Side-chain changes in a minibinder against a CBS domain-containing protein

The target was a CBS domain-containing protein from Arhodomonas aquaeolei.

Target sequence: MSVTAADIMTRRVFTLTGDDSVELARDLCQDHRVRHIPVVDQDHRLVGLVSDGDVLRSLSPFMHTAAERDRDRFTLRRPIHQIMTRAPETVTGAVDVRECARRMSAHGVGSLPVLDDEALVGILTWQDVLAAVADSRI

Starting binder sequence: DEEFEEEIREVLEALFINRDGTSFSEKMERIREFVREVLRRFRGRENDDERRELFRAIVILIELIDELEEEQEQ

This is the structural model for those sequences.
Amino acid sequence: MSVTAADIMTRRVFTLTGDDSVELARDLCQDHRVRHIPVVDQDHRLVGLVSDGDVLRSLSPFMHTAAERDRDRFTLRRPIHQIMTRAPETVTGAVDVRECARRMSAHGVGSLPVLDDEALVGILTWQDVLAAVADSRI
Amino acid sequence: DEEFEEEIREVLEALFINRDGTSFSEKMERIREFVREVLRRFRGRENDDERRELFRAIVILIELIDELEEEQEQ
Repeated sequence: MSVTAADIMTRRVFTLTGDDSVELARDLCQDHRVRHIPVVDQDHRLVGLVSDGDVLRSLSPFMHTAAERDRDRFTLRRPIHQIMTRAPETVTGAVDVRECARRMSAHGVGSLPVLDDEALVGILTWQDVLAAVADSRI
Repeated sequence: DEEFEEEIREVLEALFINRDGTSFSEKMERIREFVREVLRRFRGRENDDERRELFRAIVILIELIDELEEEQEQ
């Protein structure tokens, strides 16, 4: 039997809504050591993905200028939907882990949101894949 | 980072099936030990170059595990 995304994914996923701030995304990434946060709507459907890299890129051009404080405050208040990836690569829970790893590699992404009937049910990370190997599940 | 790539290469070369008489169980344990070290070392902080190599190595590793399991069953 093949091991699937649902078998090894992280089920307790931090999420944001599109109206949440860049500041909240930054804080979640830093405080919980996560690099990607799914963005969901009111029905828990995936609408995007935001990464710590997305946050850094939104802040980076003005970090050390005289206008830094005002621009950082404005950028930190921006809603996530303005910086998120709207069509992230995803899998269903039934996709085997080998194909999941290939999609991570092919798309240069470290995580894949896992969907069931368009609803977010988890996230599969490269760390989850390696942990499964380390724990003899693969 | 050239040091990281060399570590991955050494692990993958050591996983060569039956070339040195190493048992399936020993090969799998070497894989698991290396994987535990990668998990400890990075903790989600890999740079873009390390990430690309890491993802490629993970695909190769999974394919090797599948191949080793198929040979064990024969």

Every structure and every shift in binding described here was computed, not measured in the lab.

Mutant 1. Introducing V to A at position 35, F to E at position 55 and I to L at position 62 gave a large improvement in predicted binding. On the binder's third helix, F55 had lain against target S105, G108, V109, G110 and W126. E55 kept the S105 contact and hydrogen bonded to the G110 backbone, suggesting that this spot suited a polar group. Binder L62 stayed on target R98 and reached the hydrophobic V129 and I138, while A35, on the binder's second helix, added target A134. No single change could be credited, and all three were carried forward as the baseline.

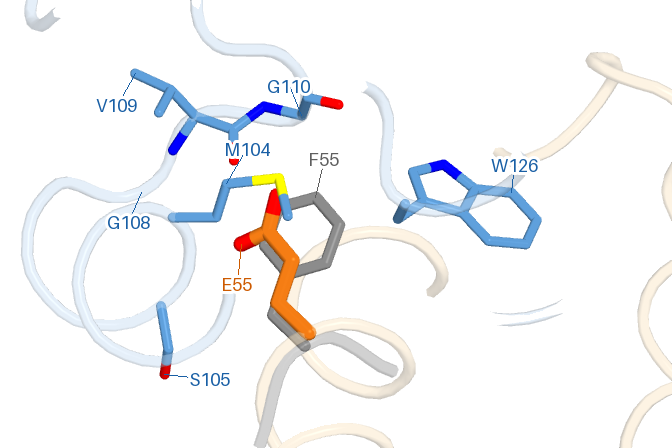
F to E at position 55, with the old side chain gray, the new one orange and target residues, including S105, G110 and W126, blue. The close-ups each come from a single predicted structure, whose polar contacts are dashed; some don't hold up in repeat predictions, and the text doesn't count them.

Mutant 2. Following R to Y at position 32 and L to R at position 39, predicted binding was essentially unaltered. Binder R32 had hydrogen bonded to target S136 and the backbones of V133 and I138. Tyrosine kept the I138 bond and rested against V133 and S136. Binder R39 gave up target Q127 but formed a salt bridge with D135. Gains and losses may have cancelled, and the baseline stayed as it was.

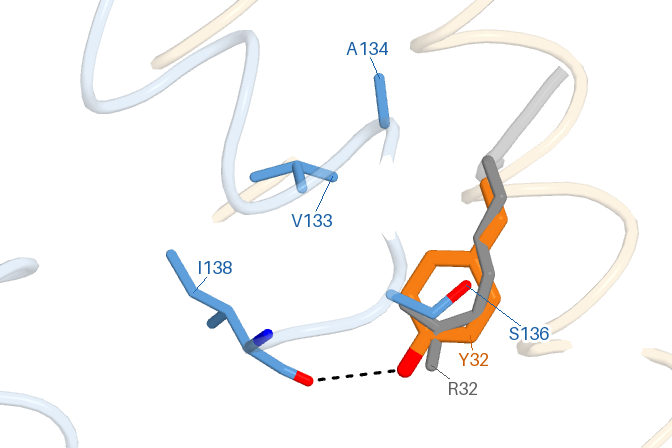
R to Y at position 32, beside target V133, A134, S136 and I138.

Mutant 3. Under R to L at position 32 and L to I at position 61, predicted binding was severely impaired. The binder could not be placed reliably, so its new contacts were unknown. A leucine side chain cannot make the hydrogen bonds that binder R32 had offered the target's C-terminal end, which was one plausible cost. Binder L61 had only grazed target L130, though its replacement may also have mattered. Neither change was kept.

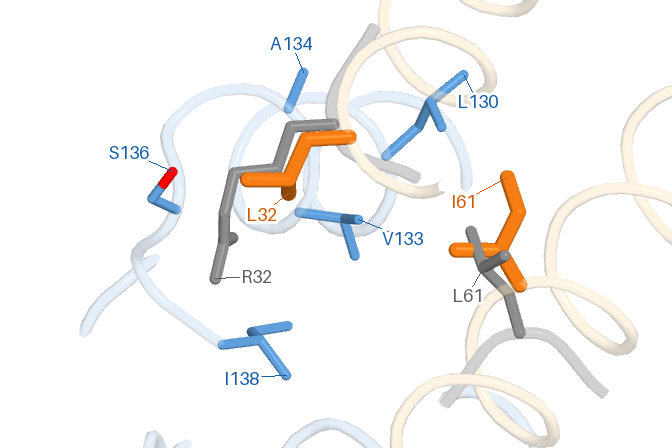
R to L at position 32 and L to I at position 61, with target L130, V133, S136 and I138.

Mutant 4. Combining E to T at position 46, E to D at position 55 and V to T at position 59 brought a decline in predicted binding. The binder's loop residue E46 had formed a salt bridge with target R35 and a hydrogen bond with W126, and threonine made neither. The shorter binder D55 lost the bond to target G110, and the more polar T59 no longer sat against target A101 and R102. Any of these losses could have contributed, and the baseline was retained.

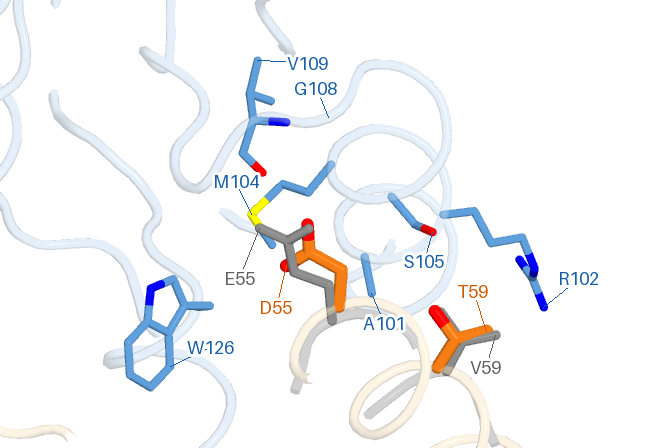
E to D at position 55 and V to T at position 59, with target A101, R102, S105 and W126.

Mutant 5. After R to A at position 45, I to A at position 58 and V to Y at position 59, modelled binding was enhanced. Binder Y59 covered target A101 and R102, as valine had, and extended to S105 and W126. Binder A58 let go of target V129 but still met W126 and L130. The backbone hydrogen bonds to target R35 moved from binder G44 and E46 to F42 and A45. A small side chain beside a large one may have let the helix settle better around target W126. This mutant became the baseline.

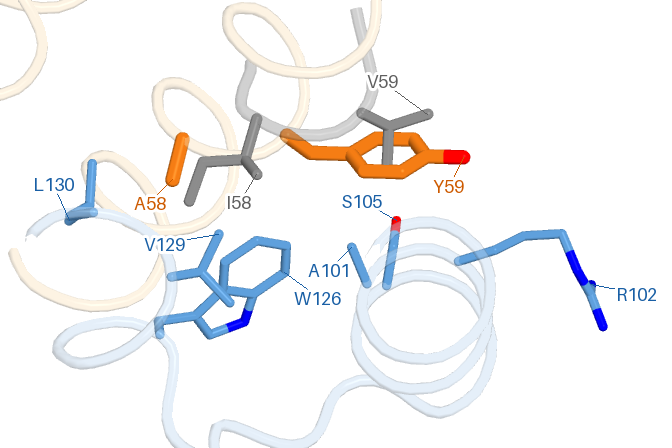
V to Y at position 59 and I to A at position 58, with target A101, R102, S105, W126 and L130.

Mutant 6. With Y to D at position 59 and L to M at position 62, predicted binding was roughly preserved. Binder D59 lost target A101 and R102 but still touched W126 and hydrogen bonded to S105, perhaps making up for the missing ring. Binder M62, still hydrophobic, kept target V129 while losing I138. Tyrosine thus appeared dispensable in this combination, but the baseline did not change.

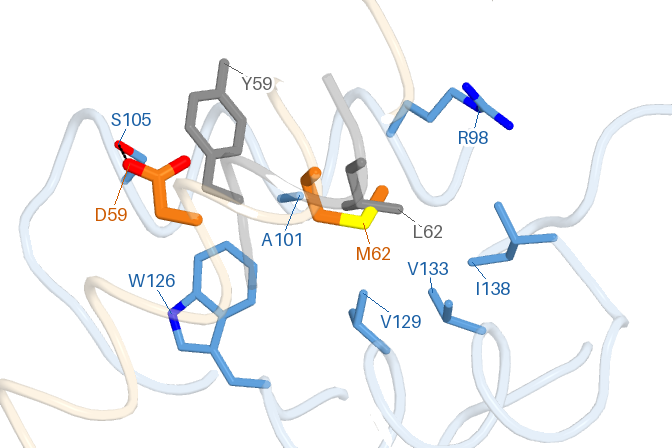
L to M at position 62 and Y to D at position 59, with target S105, W126, V129 and I138.

Mutant 7. Introducing F to M at position 42, E to D at position 55 and A to V at position 58 produced a decline in computed binding. Binder M42 stayed on target W126 and Q127 but lost L130 and the backbone hydrogen bond to R35. Binder D55 lay against target W126, as E55 did in this baseline, and V58 added target V129. The added contact evidently did not outweigh the costs, and the mutant was set aside.

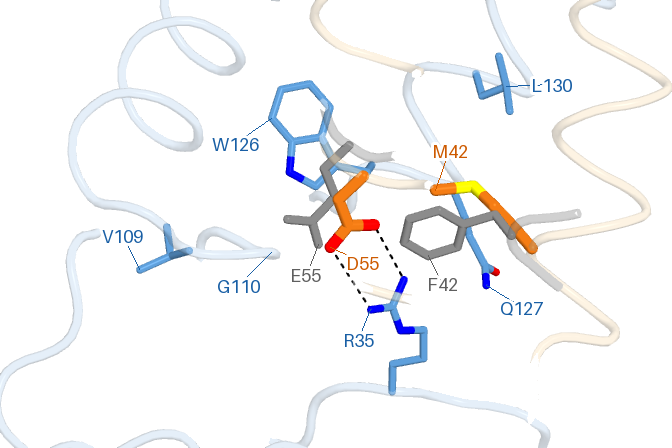
F to M at position 42 and E to D at position 55, with target R35, W126, Q127 and L130.

Mutant 8. Following M to V at position 28, G to Y at position 44 and E to M at position 55, predicted binding was sharply reduced. The contacts did not explain this. Before and after, binder residue 28 had no stable partner, residue 44 skimmed target R35, and residue 55 met target W126. Removing a negative charge or replacing a flexible glycine at a helix end may have been costly. The baseline stood.

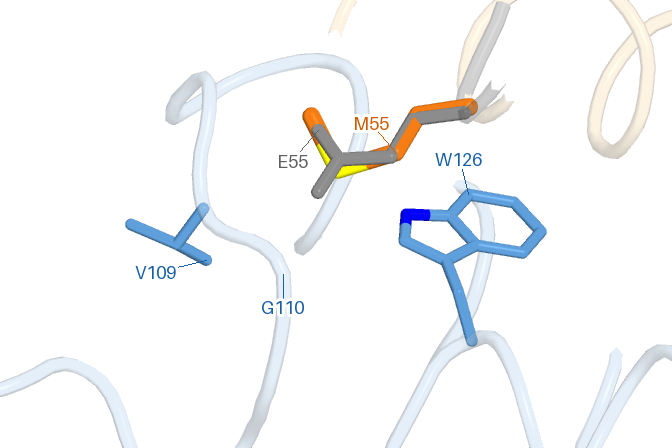
E to M at position 55, near target V109, G110 and W126.

Mutant 9. Under R to M at position 32, A to S at position 35 and E to D at position 55, modelled binding was greatly impaired. Binder M32 touched target V133 and S136 but made none of arginine's hydrogen bonds, and binder S35 brought a polar side chain against the hydrophobic target L130 and V133. Binder D55 gained a salt bridge with target R35 and a hydrogen bond to W126, while binder F42 lost its backbone bond to R35. The new polar links apparently could not repay the losses, and nothing was carried forward.

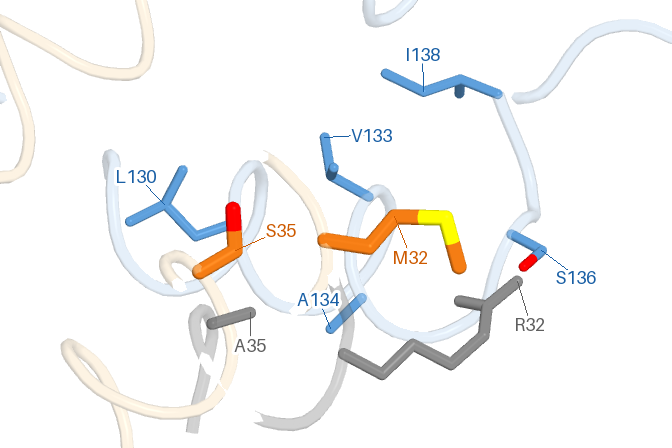
R to M at position 32 and A to S at position 35, with target L130, V133, S136 and I138.

Mutant 10. Pairing E to I at position 46 with E to K at position 55 led to a steep decline in predicted binding. Binder residue 46 had little contact in either form. Binder K55 stayed on target W126 and hydrogen bonded to the G108 backbone, but binder F42 came away from target W126 and Q127, and Y59 from target R102. Losing two acids and adding a base probably suited this arginine-rich target surface poorly. The changes were dropped.

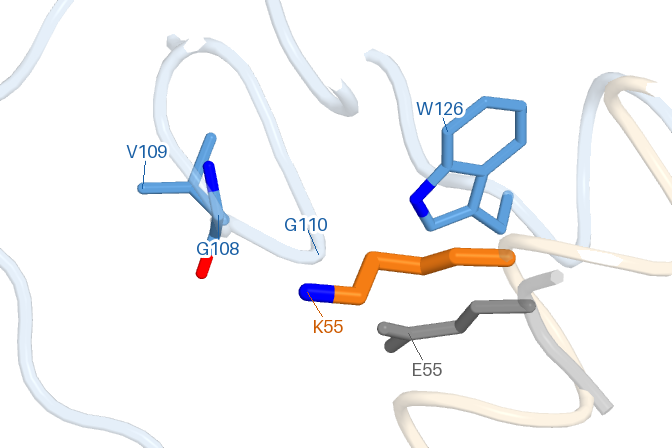
E to K at position 55, near target G108, V109, G110 and W126.

Mutant 11. After F to I at position 42 and R to L at position 51, predicted binding was enhanced. Binder R51 had held a positive charge close to target R35, although it also formed a salt bridge with target D52. Leucine kept the R35 contact without either charge interaction. Binder I42 retained target Q127 and the backbone bond to R35, but lost W126 and L130. Relief of repulsion was a plausible explanation, though neither change was tried alone. Both entered the baseline.

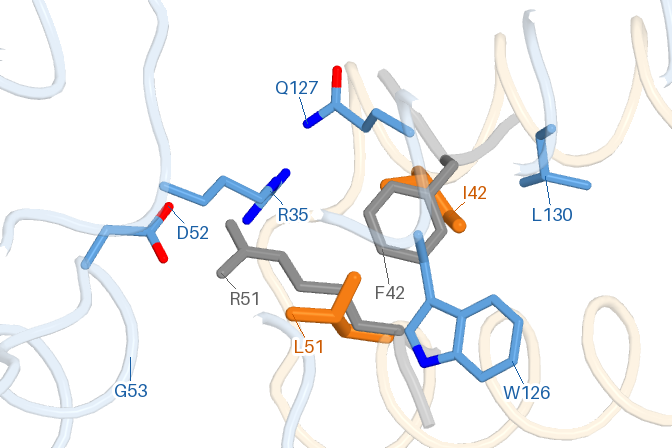
F to I at position 42 and R to L at position 51, with target R35, D52, W126 and Q127.

Mutant 12. With D to L at position 48 and A to I at position 58, computed binding was severely impaired. Binder D48 had formed a salt bridge with target R57, whereas leucine only brushed target R35, D52, G53 and L56. Binder I58 met target W126 and L130 just as alanine had, adding bulk without a new partner. The missing salt bridge was the most visible cost, although crowding was also possible. The baseline was kept.

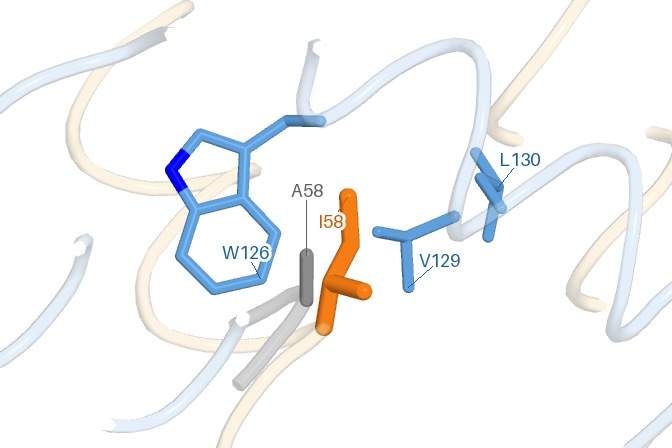
A to I at position 58, beside target W126, V129 and L130.

Mutant 13. Introducing L to K at position 39, R to G at position 43 and D to E at position 48 gave no real shift in predicted binding. Binder K39 kept leucine's contacts with target Q127, L130 and A131, presumably through its hydrocarbon stem, and added a backbone hydrogen bond to Q127. Binder residue 43 stayed at the fringe of the interface, and E48 maintained the salt bridge with target R57. The changes were not adopted.

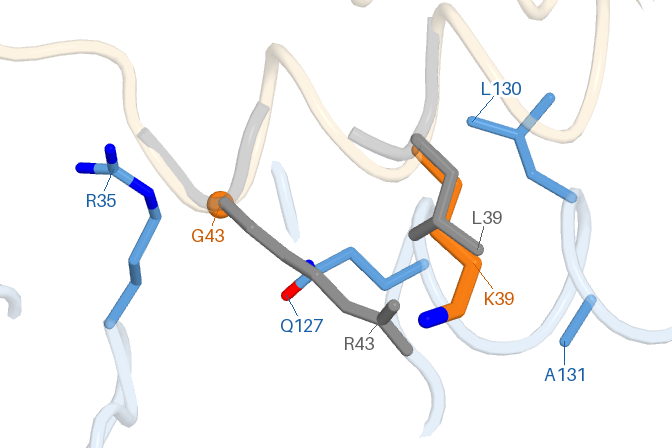
L to K at position 39 and R to G at position 43, with target R35, Q127, L130 and A131.

Mutant 14. Following I to V at position 31, D to E at position 48 and E to K at position 69, modelled binding was about the same. Binder residue 31 hardly reached target V133 in either form, and E48 again paired with target R57. Binder K69 replaced a salt bridge to target R98 with a nearby like charge, which suggested that this bridge had contributed little. The baseline remained in place.

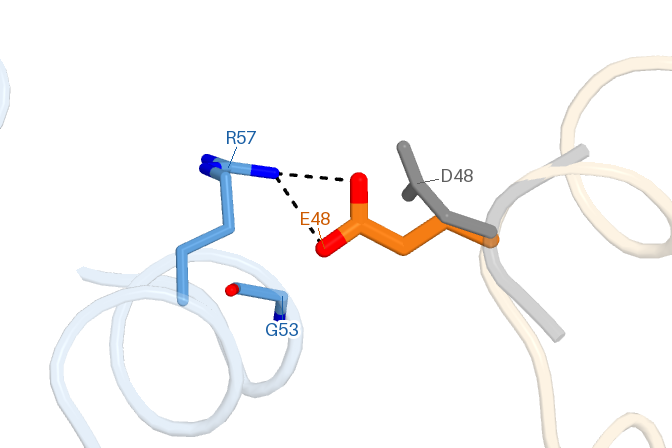
D to E at position 48, near target G53 and R57.

Mutant 15. Under R to K at position 43, R to Q at position 52 and L to F at position 61, predicted binding was greatly impaired. The contacts offered no clear reason. Binder K43 remained peripheral, Q52 removed a like charge near target R57, and F61 made fuller contact with target L130. Since mutant 3 had also replaced binder L61, that leucine may have helped the binder's own helices fit together. None of these changes was kept.

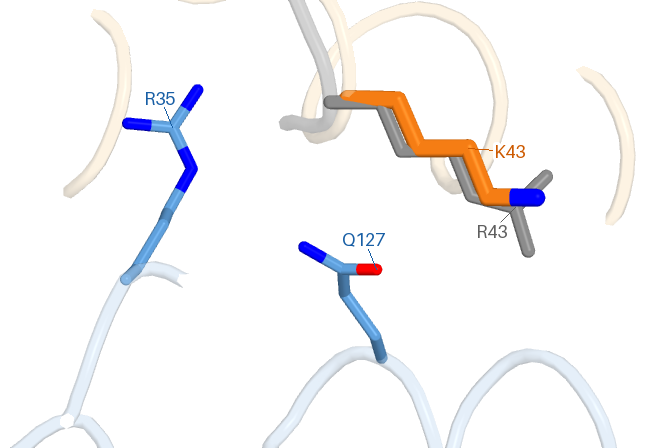
R to K at position 43, near target R35 and Q127.

Mutant 16. Combining G to E at position 44, E to Q at position 46 and D to E at position 66 brought no appreciable shift in computed binding. Binder residues 44 and 46 had little contact before or after, and glycine was evidently not essential at 44. Binder E66 lost the salt bridge that aspartate had made with target R98, again implying that an individual bridge to this arginine was expendable. The baseline was unchanged.

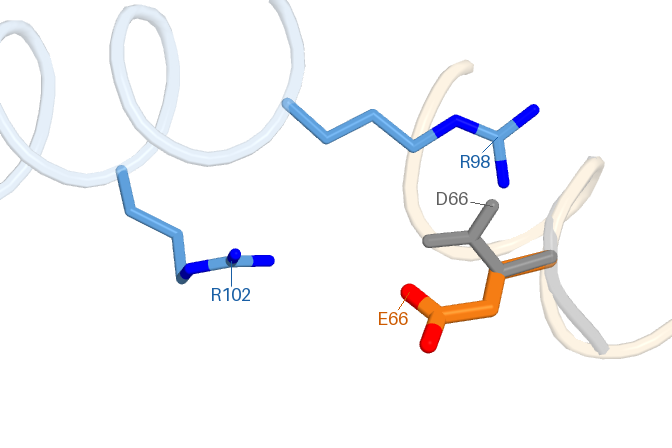
D to E at position 66, near target R98 and R102.

Mutant 17. After D to M at position 48, A to L at position 58 and I to R at position 65, predicted binding was sharply reduced. No dependable arrangement of the complex emerged, leaving only the old contacts as a guide. The changes removed the acid paired with target R57, enlarged the residue facing target W126 and L130, and put a charge where binder I65 had met the hydrophobic target V133. Each was a plausible cost, and the mutant was discarded.

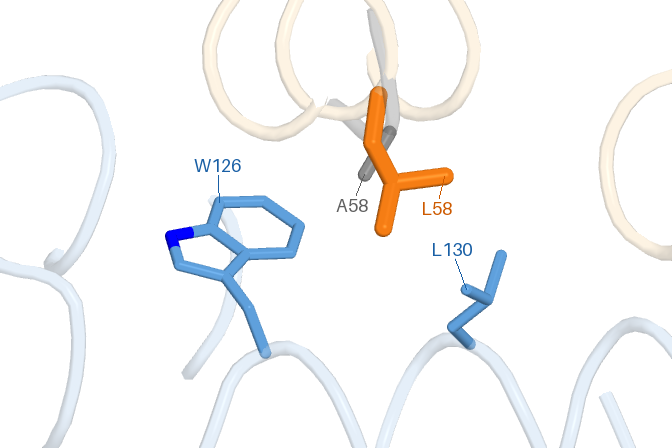
A to L at position 58, beside target W126 and L130.

Mutant 18. With D to S at position 48, E to A at position 55 and L to F at position 62, modelled binding was severely impaired. The binder's placement was too uncertain to reveal new contacts. Serine could not reproduce the salt bridge to target R57, alanine removed the acid beside target W126, and phenylalanine may have been too bulky for leucine's place against target W126 and V129. The baseline was retained.

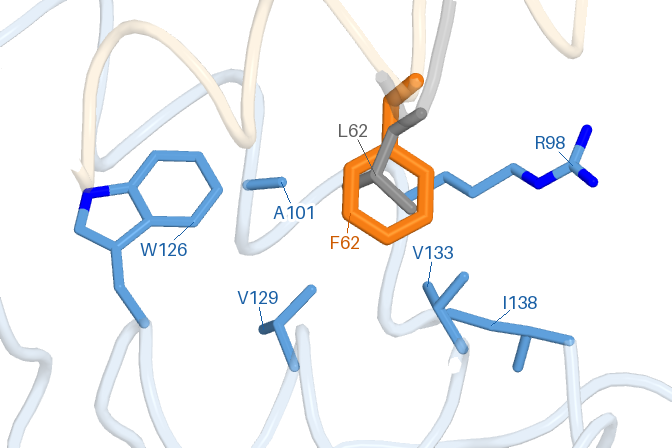
L to F at position 62, with target R98, W126, V129 and V133.

The best design overall was mutant 11, which also carried the changes of mutants 1 and 5. It was predicted to bind far better than the starting binder, and its interface was modelled with confidence.

Final binder sequence: DEEFEEEIREVLEALFINRDGTSFSEKMERIREFAREVLRRIRGAENDDELRELERAAYILLELIDELEEEQEQ

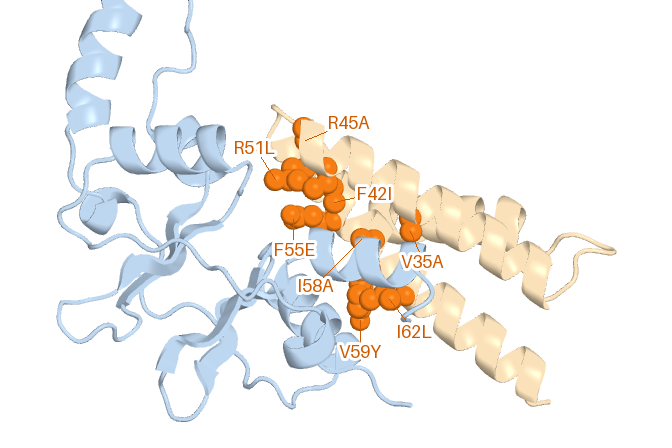
The whole final complex, with the target pale blue, the binder pale orange and the side chains that differ from the start as orange spheres.

The predictions favored a binder that covered the target's hydrophobic W126, V129, L130 and V133 with small or medium nonpolar side chains, here binder A35, V38, L39, A58, L62 and I65. Binder Y59 extended that cover to target A101, R102 and S105, although aspartate was tolerated there. Near target R35, they favored an uncharged binder L51 alongside backbone hydrogen bonds from I42 and A45.

Around this patch, they favored a hydrogen-bonding side chain, arginine or tyrosine, at binder position 32 facing the target's C-terminal end, either acid at 48 opposite target R57, and glutamate at 55 beside target W126. Binder position 39 accepted long basic residues, and either salt bridge to target R98 could be given up. Predicted binding fell in every mutant that put leucine or methionine at binder position 32, removed the acid at 48, replaced E55 even with aspartate, enlarged A58 or replaced L61. Those were the changes to avoid, with the caution that each was only ever seen in combination with others.